# Fitting a nanobody to the small subunit of phosphomevalonate dehydratase

This site on the phosphomevalonate dehydratase small subunit posed a mixed chemical problem. A largely hydrophobic helix lay beside loops bearing both acidic and basic side chains, so a binder had to cover nonpolar surface while keeping nearby charges paired or solvated. All structures and outcomes here were computed by a predictive model, not measured, and real binding may differ.

Target sequence: MEIKGRSISKGIVEGEALVSHKPISFLGGVNKEGIVVDRESDIYGKSIKDRILVFPTGKGSTVGSYVIYALGRKGILKGIVNRECEPIVATGAILGRIPLVDNIDISKIETGDWVVLDGDKGIVKIYKRD

Starting nanobody: QVQLQESGGGLVQAGGSLRLSCAASGSLSGILSMGWYRQAPGKQRELVAAITSTDIELYANSVKGRFTISRDNAANTVYLQMNSLKPEDTAVYYCNVERRITSDGSVQYWGQGTQVTVSS

Co-folded model of the target and the binder:
Amino acid sequence: MEIKGRSISKGIVEGEALVSHKPISFLGGVNKEGIVVDRESDIYGKSIKDRILVFPTGKGSTVGSYVIYALGRKGILKGIVNRECEPIVATGAILGRIPLVDNIDISKIETGDWVVLDGDKGIVKIYKRD
Amino acid sequence: QVQLQESGGGLVQAGGSLRLSCAASGSLSGILSMGWYRQAPGKQRELVAAITSTDIELYANSVKGRFTISRDNAANTVYLQMNSLKPEDTAVYYCNVERRITSDGSVQYWGQGTQVTVSS
């Protein structure tokens, strides 16, 4: 399945989707190894490393852009798909060279799906793992 | 509320060192980050360094390798060790604490600022 969205941050990556149905805060919610440590998260204890992280939107924090930047530079956070990207996440992704497409109906993506994220064209290709 | 007490600024020659301290007091539950921003005349305030509650250390590219952030959790104090100072580091340095107030929201607290002046 192919969905057209909006290109926020360029680049092409692919990987297994990790889907959160709740907003994600990168400040305080993810550690330096890429493990989700926010106990209120529906993906608590999961690793974002080597996955395409799919979530509705970020929770605002001025430091959050820098956390996203740092995780991108470490190769931990490699791609993002949002329903609606907020400025903190957009800024962090652009600076961290993390491909990002928003305006995607994320209900069409499940954890474990293979995703090809084309941040240059604003396209998300979804390959179901059933 | 959170109150921030900064110290350690001053005048120093290029190549010198300074150590900034910021002690936090008041309502300290839910701290997400502690760190330092700076603002030079005519420029926007920029992040210098921060340390998060999940131990991620963040540095501006212009200070990497020269500045080191650390904290003493028992004293609720953050430190910035500034080595190899350059005239370009001249600015007012502000301590910043970000604290979670709800599951979806946070608030930032700012110190009054301390002047760092690096002479050539």

Numbering is sequential along each chain, not by an antibody scheme. Initially, the binder's Leu32, Thr52 and Glu98 gathered around target Leu27, while its Leu47 and Leu58 rested on the helix at Tyr66. Each step made one mutation in the parent, the best design up to that point.

## 1. Methionine in place of Leu58

The binder's Leu58, in CDR2, lay against Tyr66 and Val67 of the target helix. Methionine scored far below the parent, and the complex could not be placed with confidence. The helix may favor a compact, branched side chain over a flexible one.

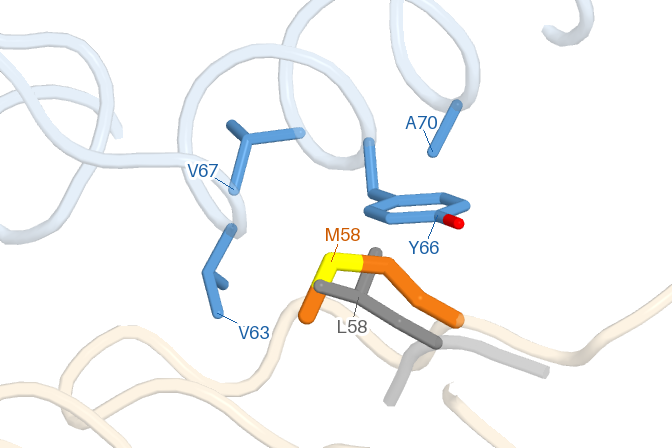
Methionine (orange) in place of binder Leu58 (gray), with target Val63, Tyr66, Val67 and Ala70 in blue. Only one of the repeated predictions is pictured each time, with dashes for its possible hydrogen bonds; some don't hold up in repeat predictions, and the text doesn't count them.

## 2. Valine in place of Ser33

Ser33, in CDR1, only grazed target Leu27 and Val63. With valine the design scored below the parent. No reliable pose emerged, but a branched side chain may have been too bulky here despite the hydrophobic neighbors.

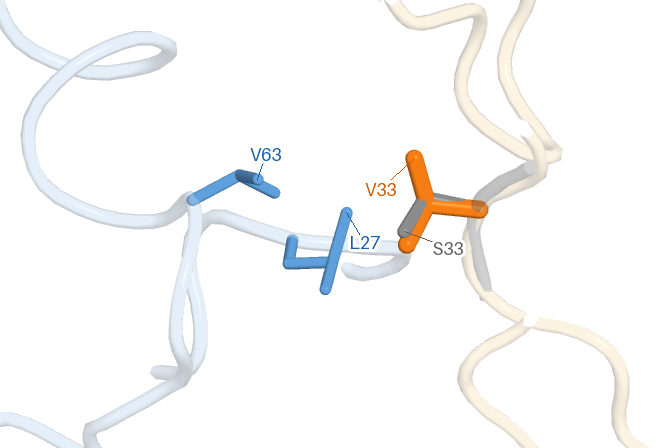
Valine in place of Ser33, with target Leu27 and Val63.

## 3. Phenylalanine in place of Arg100

Arg100, in CDR3, made marginal contact with target Leu27. The mutant scored far below the parent and left the docking uncertain. Perhaps a rigid, uncharged ring was ill suited to a position near the target's acidic loop residues.

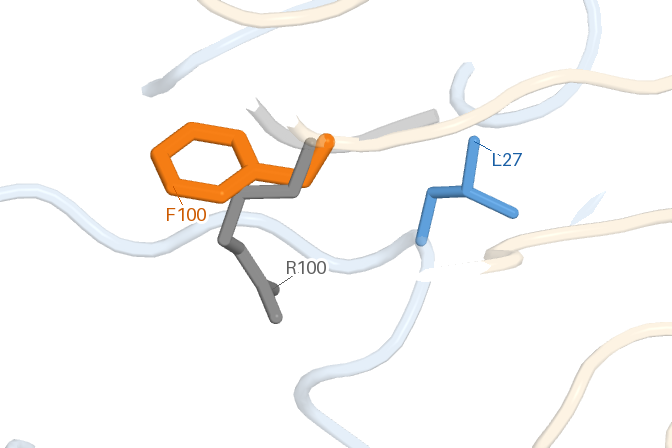
Phenylalanine in place of Arg100, with target Leu27.

## 4. Glutamate in place of Asp55

Asp55, in CDR2, brushed target Lys32. The longer acid scored about level with the parent and was not kept. Its contact with Lys32 remained faint, so the extra reach apparently bought nothing.

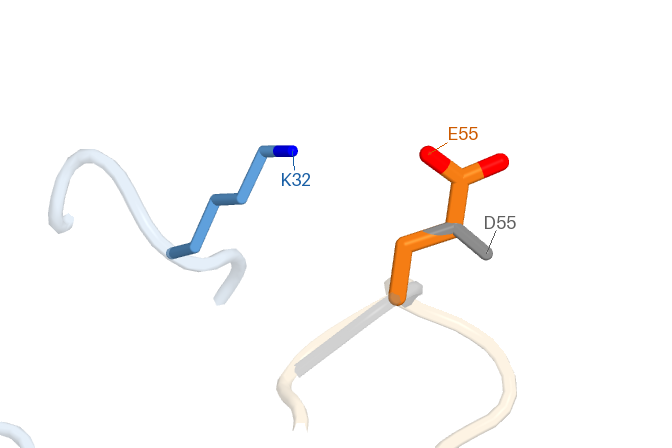
Glutamate in place of Asp55, with target Lys32.

## 5. Asparagine in place of Gln108

Gln108, in CDR3, was hydrogen-bonded to target Thr62. Shortening it made little difference, and the parent stayed. Asparagine also bonded to Thr62, suggesting that either amide could span the gap.

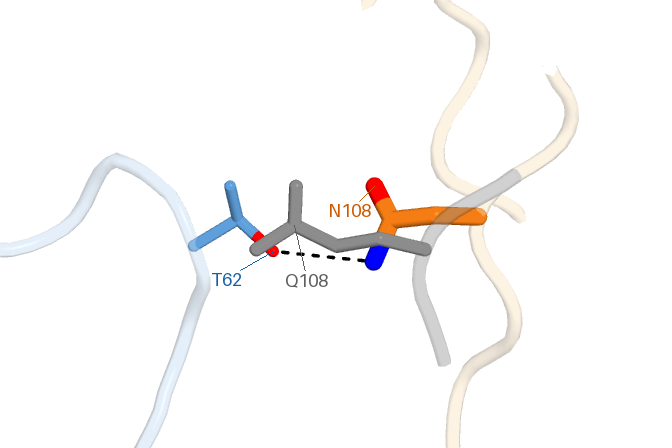
Asparagine in place of Gln108, with target Thr62.

## 6. Proline in place of Ile56

Ile56, in CDR2, leaned on the target loop at Asn31 and Lys32. Proline scored far below the parent. There was no dependable pose to inspect, but proline restricts the backbone and lacks an amide hydrogen, so it may have distorted CDR2.

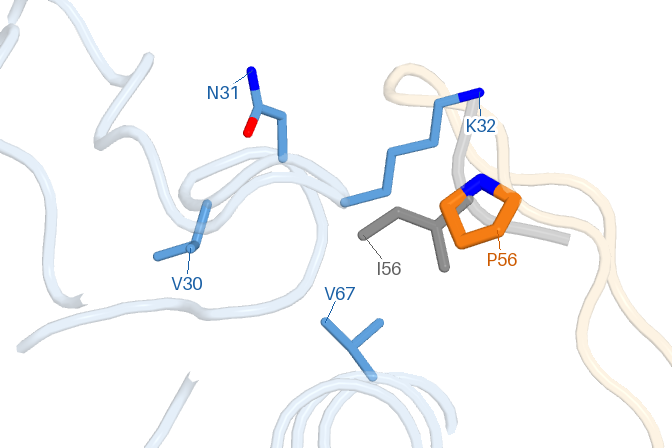
Proline in place of Ile56, with target Val30, Asn31, Lys32 and Val67.

## 7. Serine in place of Asp55

This mutation removed the charge from Asp55, at the fringe of target Lys32. It scored much the same as the parent and was not adopted. Serine also just skimmed Lys32, implying that the charge contributed little.

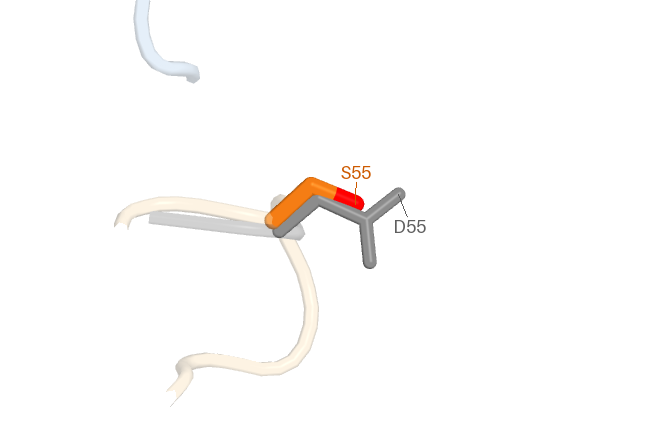
Serine in place of Asp55, with no target residue near enough to draw.

## 8. Lysine in place of Arg100

Arg100, still only just reaching target Leu27, was exchanged for the other strongly basic residue. Lysine scored above the parent and was carried forward. It made no persistent contact with the target, so the contacts did not explain the gain.

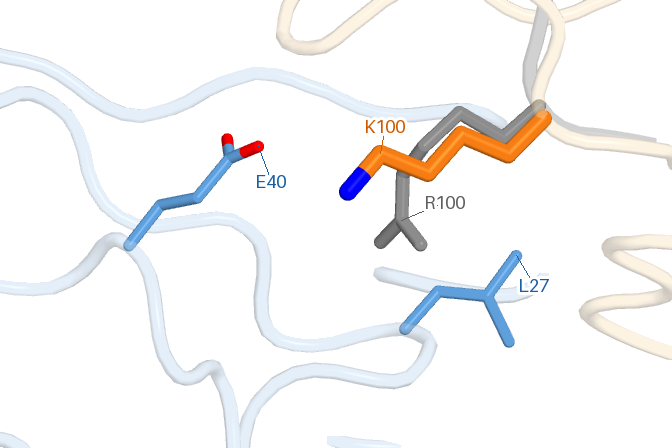
Lysine in place of Arg100, with target Leu27 and Glu40.

## 9. Histidine in place of Thr54

Thr54, in CDR2, nestled against target Gly28 and Asn31 and hydrogen-bonded to the backbone of Val30. The histidine variant scored below the parent. Its ring touched Asn31 and Val37 but gave up Gly28 and the backbone bond, probably because it could not tuck in as closely as threonine.

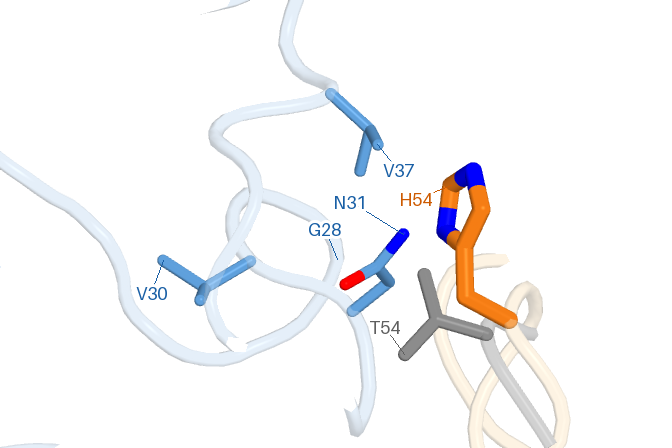
Histidine in place of Thr54, with target Gly28, Val30, Asn31 and Val37.

## 10. Valine in place of Ile101

Ile101, in CDR3, had no consistent partner on the target. Valine scored on a par with the parent, which was retained. It found no partner either, so the missing carbon seemed unimportant to the interface.

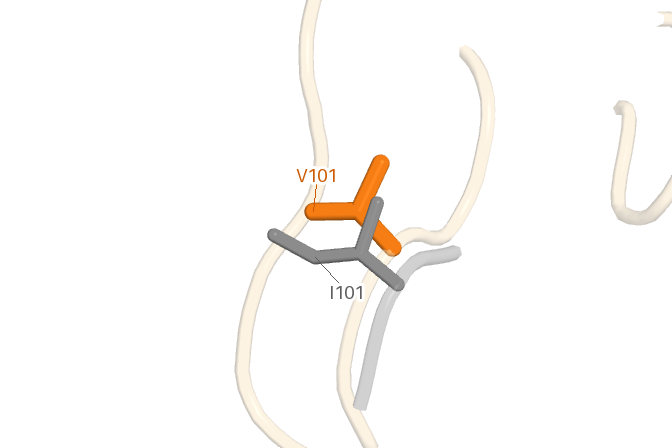
Valine in place of Ile101, with no target residue within drawing range.

## 11. Tyrosine in place of Ser103

Ser103, in CDR3, used its backbone to hydrogen-bond to target Lys59. The tyrosine design scored above the parent and replaced it. The ring lay against target Lys22, Pro23 and Glu40, with a hydrogen bond to the Pro23 backbone.

Elsewhere, binder Lys100 gained salt bridges to target Asp38 and Glu40, and binder Ala50 met Val63, while binder Asp104 lost its salt bridge to Lys59. The benefit probably reflected both tyrosine's reach and this wider rearrangement.

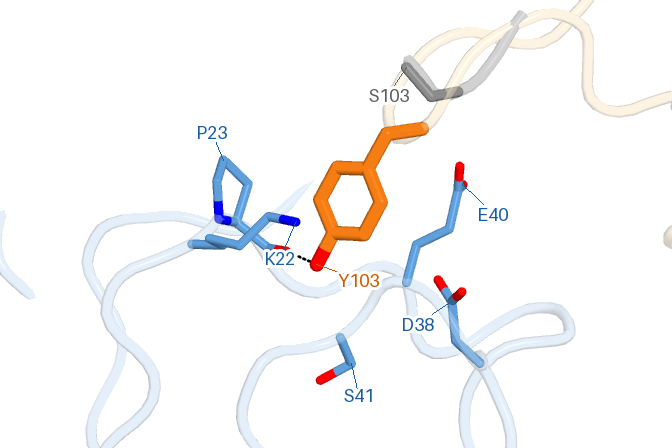
Tyrosine in place of Ser103, with target Lys22, Pro23, Asp38, Glu40 and Ser41.

## 12. Alanine in place of Ser106

Ser106, also in CDR3, made no lasting target contact. Removing its hydroxyl gave a design that scored far below the parent. Alanine did not engage the target either, but binder Tyr103 lost its packing against Lys22 and Pro23. The serine may have supported the loop shape that presented the tyrosine.

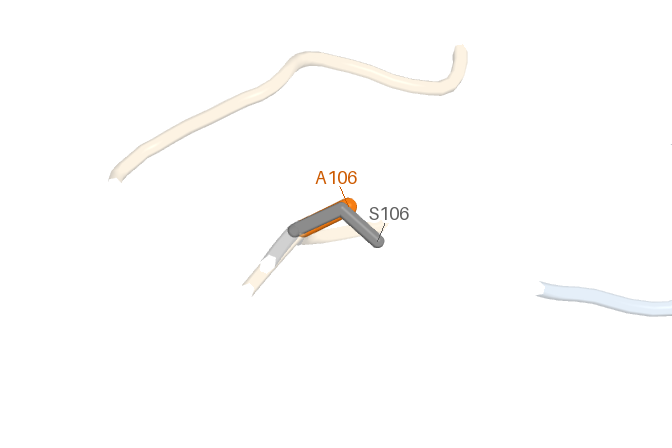
Alanine in place of Ser106, with no target residue close enough to show.

## 13. Phenylalanine in place of Ile56

In the current parent, Ile56 rested only on target Lys32. Phenylalanine scored far above that parent and was kept. It touched Asn31 and Lys32 in the target loop and extended to Val67, Ala70 and Leu71 on the helix. Binder Leu47 also picked up Val63, and Tyr103 settled against Lys59. The larger ring likely filled a hydrophobic space between loop and helix that isoleucine had left open.

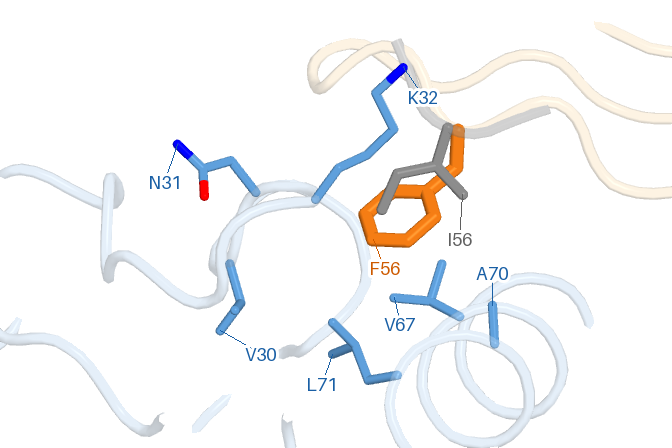
Phenylalanine in place of Ile56, with target Val30, Asn31, Lys32, Val67, Ala70 and Leu71.

## 14. Arginine in place of Asp104

Asp104, in CDR3, lay alongside target Lys59. The charge reversal scored about even with the parent and was not retained. Arginine had no stable contact, and binder Tyr103 lost its packing against Lys22 and its hydrogen bonds to Pro23 and Lys59. Why these losses cost so little was unclear from the contacts.

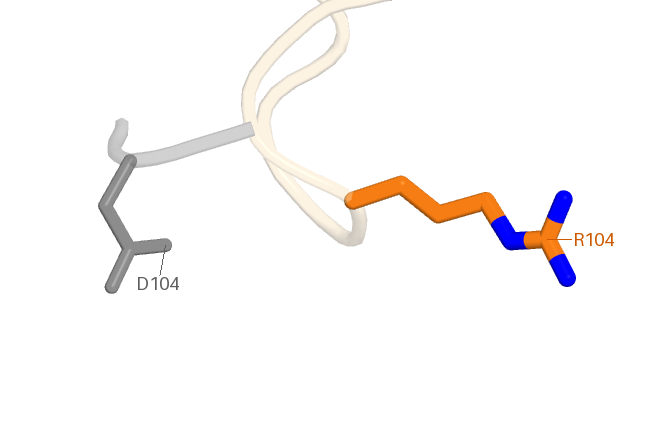
Arginine in place of Asp104, with the old binder overlaid on the new pose and no target residue near enough to draw.

## 15. Asparagine in place of Ser33

Ser33 was still in only glancing contact with target Leu27 and Val63. Asparagine scored below the parent. It pressed against both residues, but binder Glu98 lost its own packing against Leu27. As with valine, the likely problem was crowding.

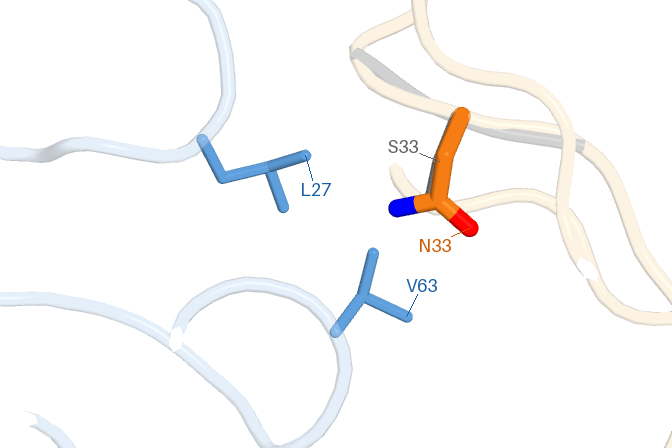
Asparagine in place of Ser33, with target Leu27 and Val63.

## 16. Arginine in place of Tyr103

Tyr103 contacted target Lys22, Pro23, Glu40 and Lys59, with hydrogen bonds to Pro23 and Lys59. Arginine scored roughly level with the parent, so tyrosine stayed. The arginine lay against Glu40 and formed a salt bridge with it, but sat near the like charges of Lys22 and Lys59, and binder Asp104 lost contact with Lys59. The new ion pair may have offset the repulsion and lost contacts.

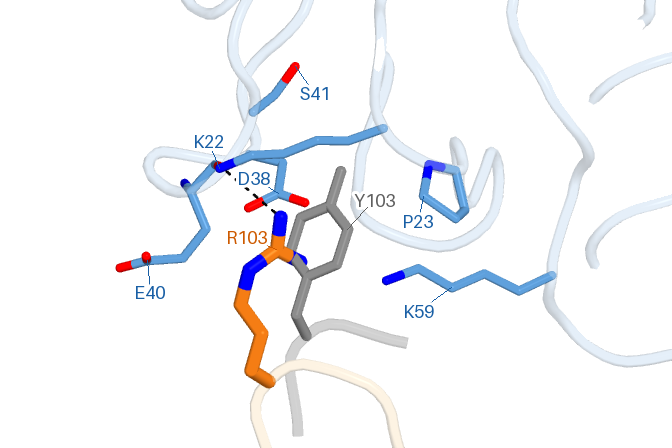
Arginine in place of Tyr103, with target Lys22, Pro23, Asp38, Glu40, Ser41 and Lys59.

## What the predictions favored

The best design came from step 13 and carried Phe56, Lys100 and Tyr103. It scored far above the starting nanobody, with a confidently predicted interface.

Final sequence: QVQLQESGGGLVQAGGSLRLSCAASGSLSGILSMGWYRQAPGKQRELVAAITSTDFELYANSVKGRFTISRDNAANTVYLQMNSLKPEDTAVYYCNVERKITYDGSVQYWGQGTQVTVSS

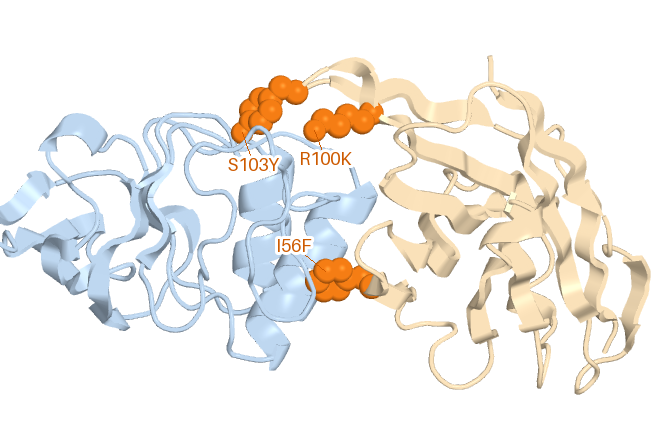
The whole final complex, with the target in pale blue, the binder in pale orange and the mutated side chains as orange spheres.

The predictions favored hydrophobic cover for the target helix: an aromatic ring at binder position 56 and leucine at 58, accompanied by Leu47 and Ala50. Binder Leu32, Thr52 and Glu98 surrounded target Leu27, though they were never varied. Against the target loops, the preferred side chains were a small hydrogen-bonding threonine at 54, lysine at 100 facing Asp38 and Glu40, and a long residue at 103, either tyrosine or arginine, that reached Glu40.

Binder positions 55, 101, 104 and 108 tolerated the mutations tried. The changes to avoid, by these predictions, were extra bulk at 33, histidine at 54, proline at 56, methionine at 58, phenylalanine at 100, and loss of the Ser106 hydroxyl, which seemed to matter even without a steady contact of its own.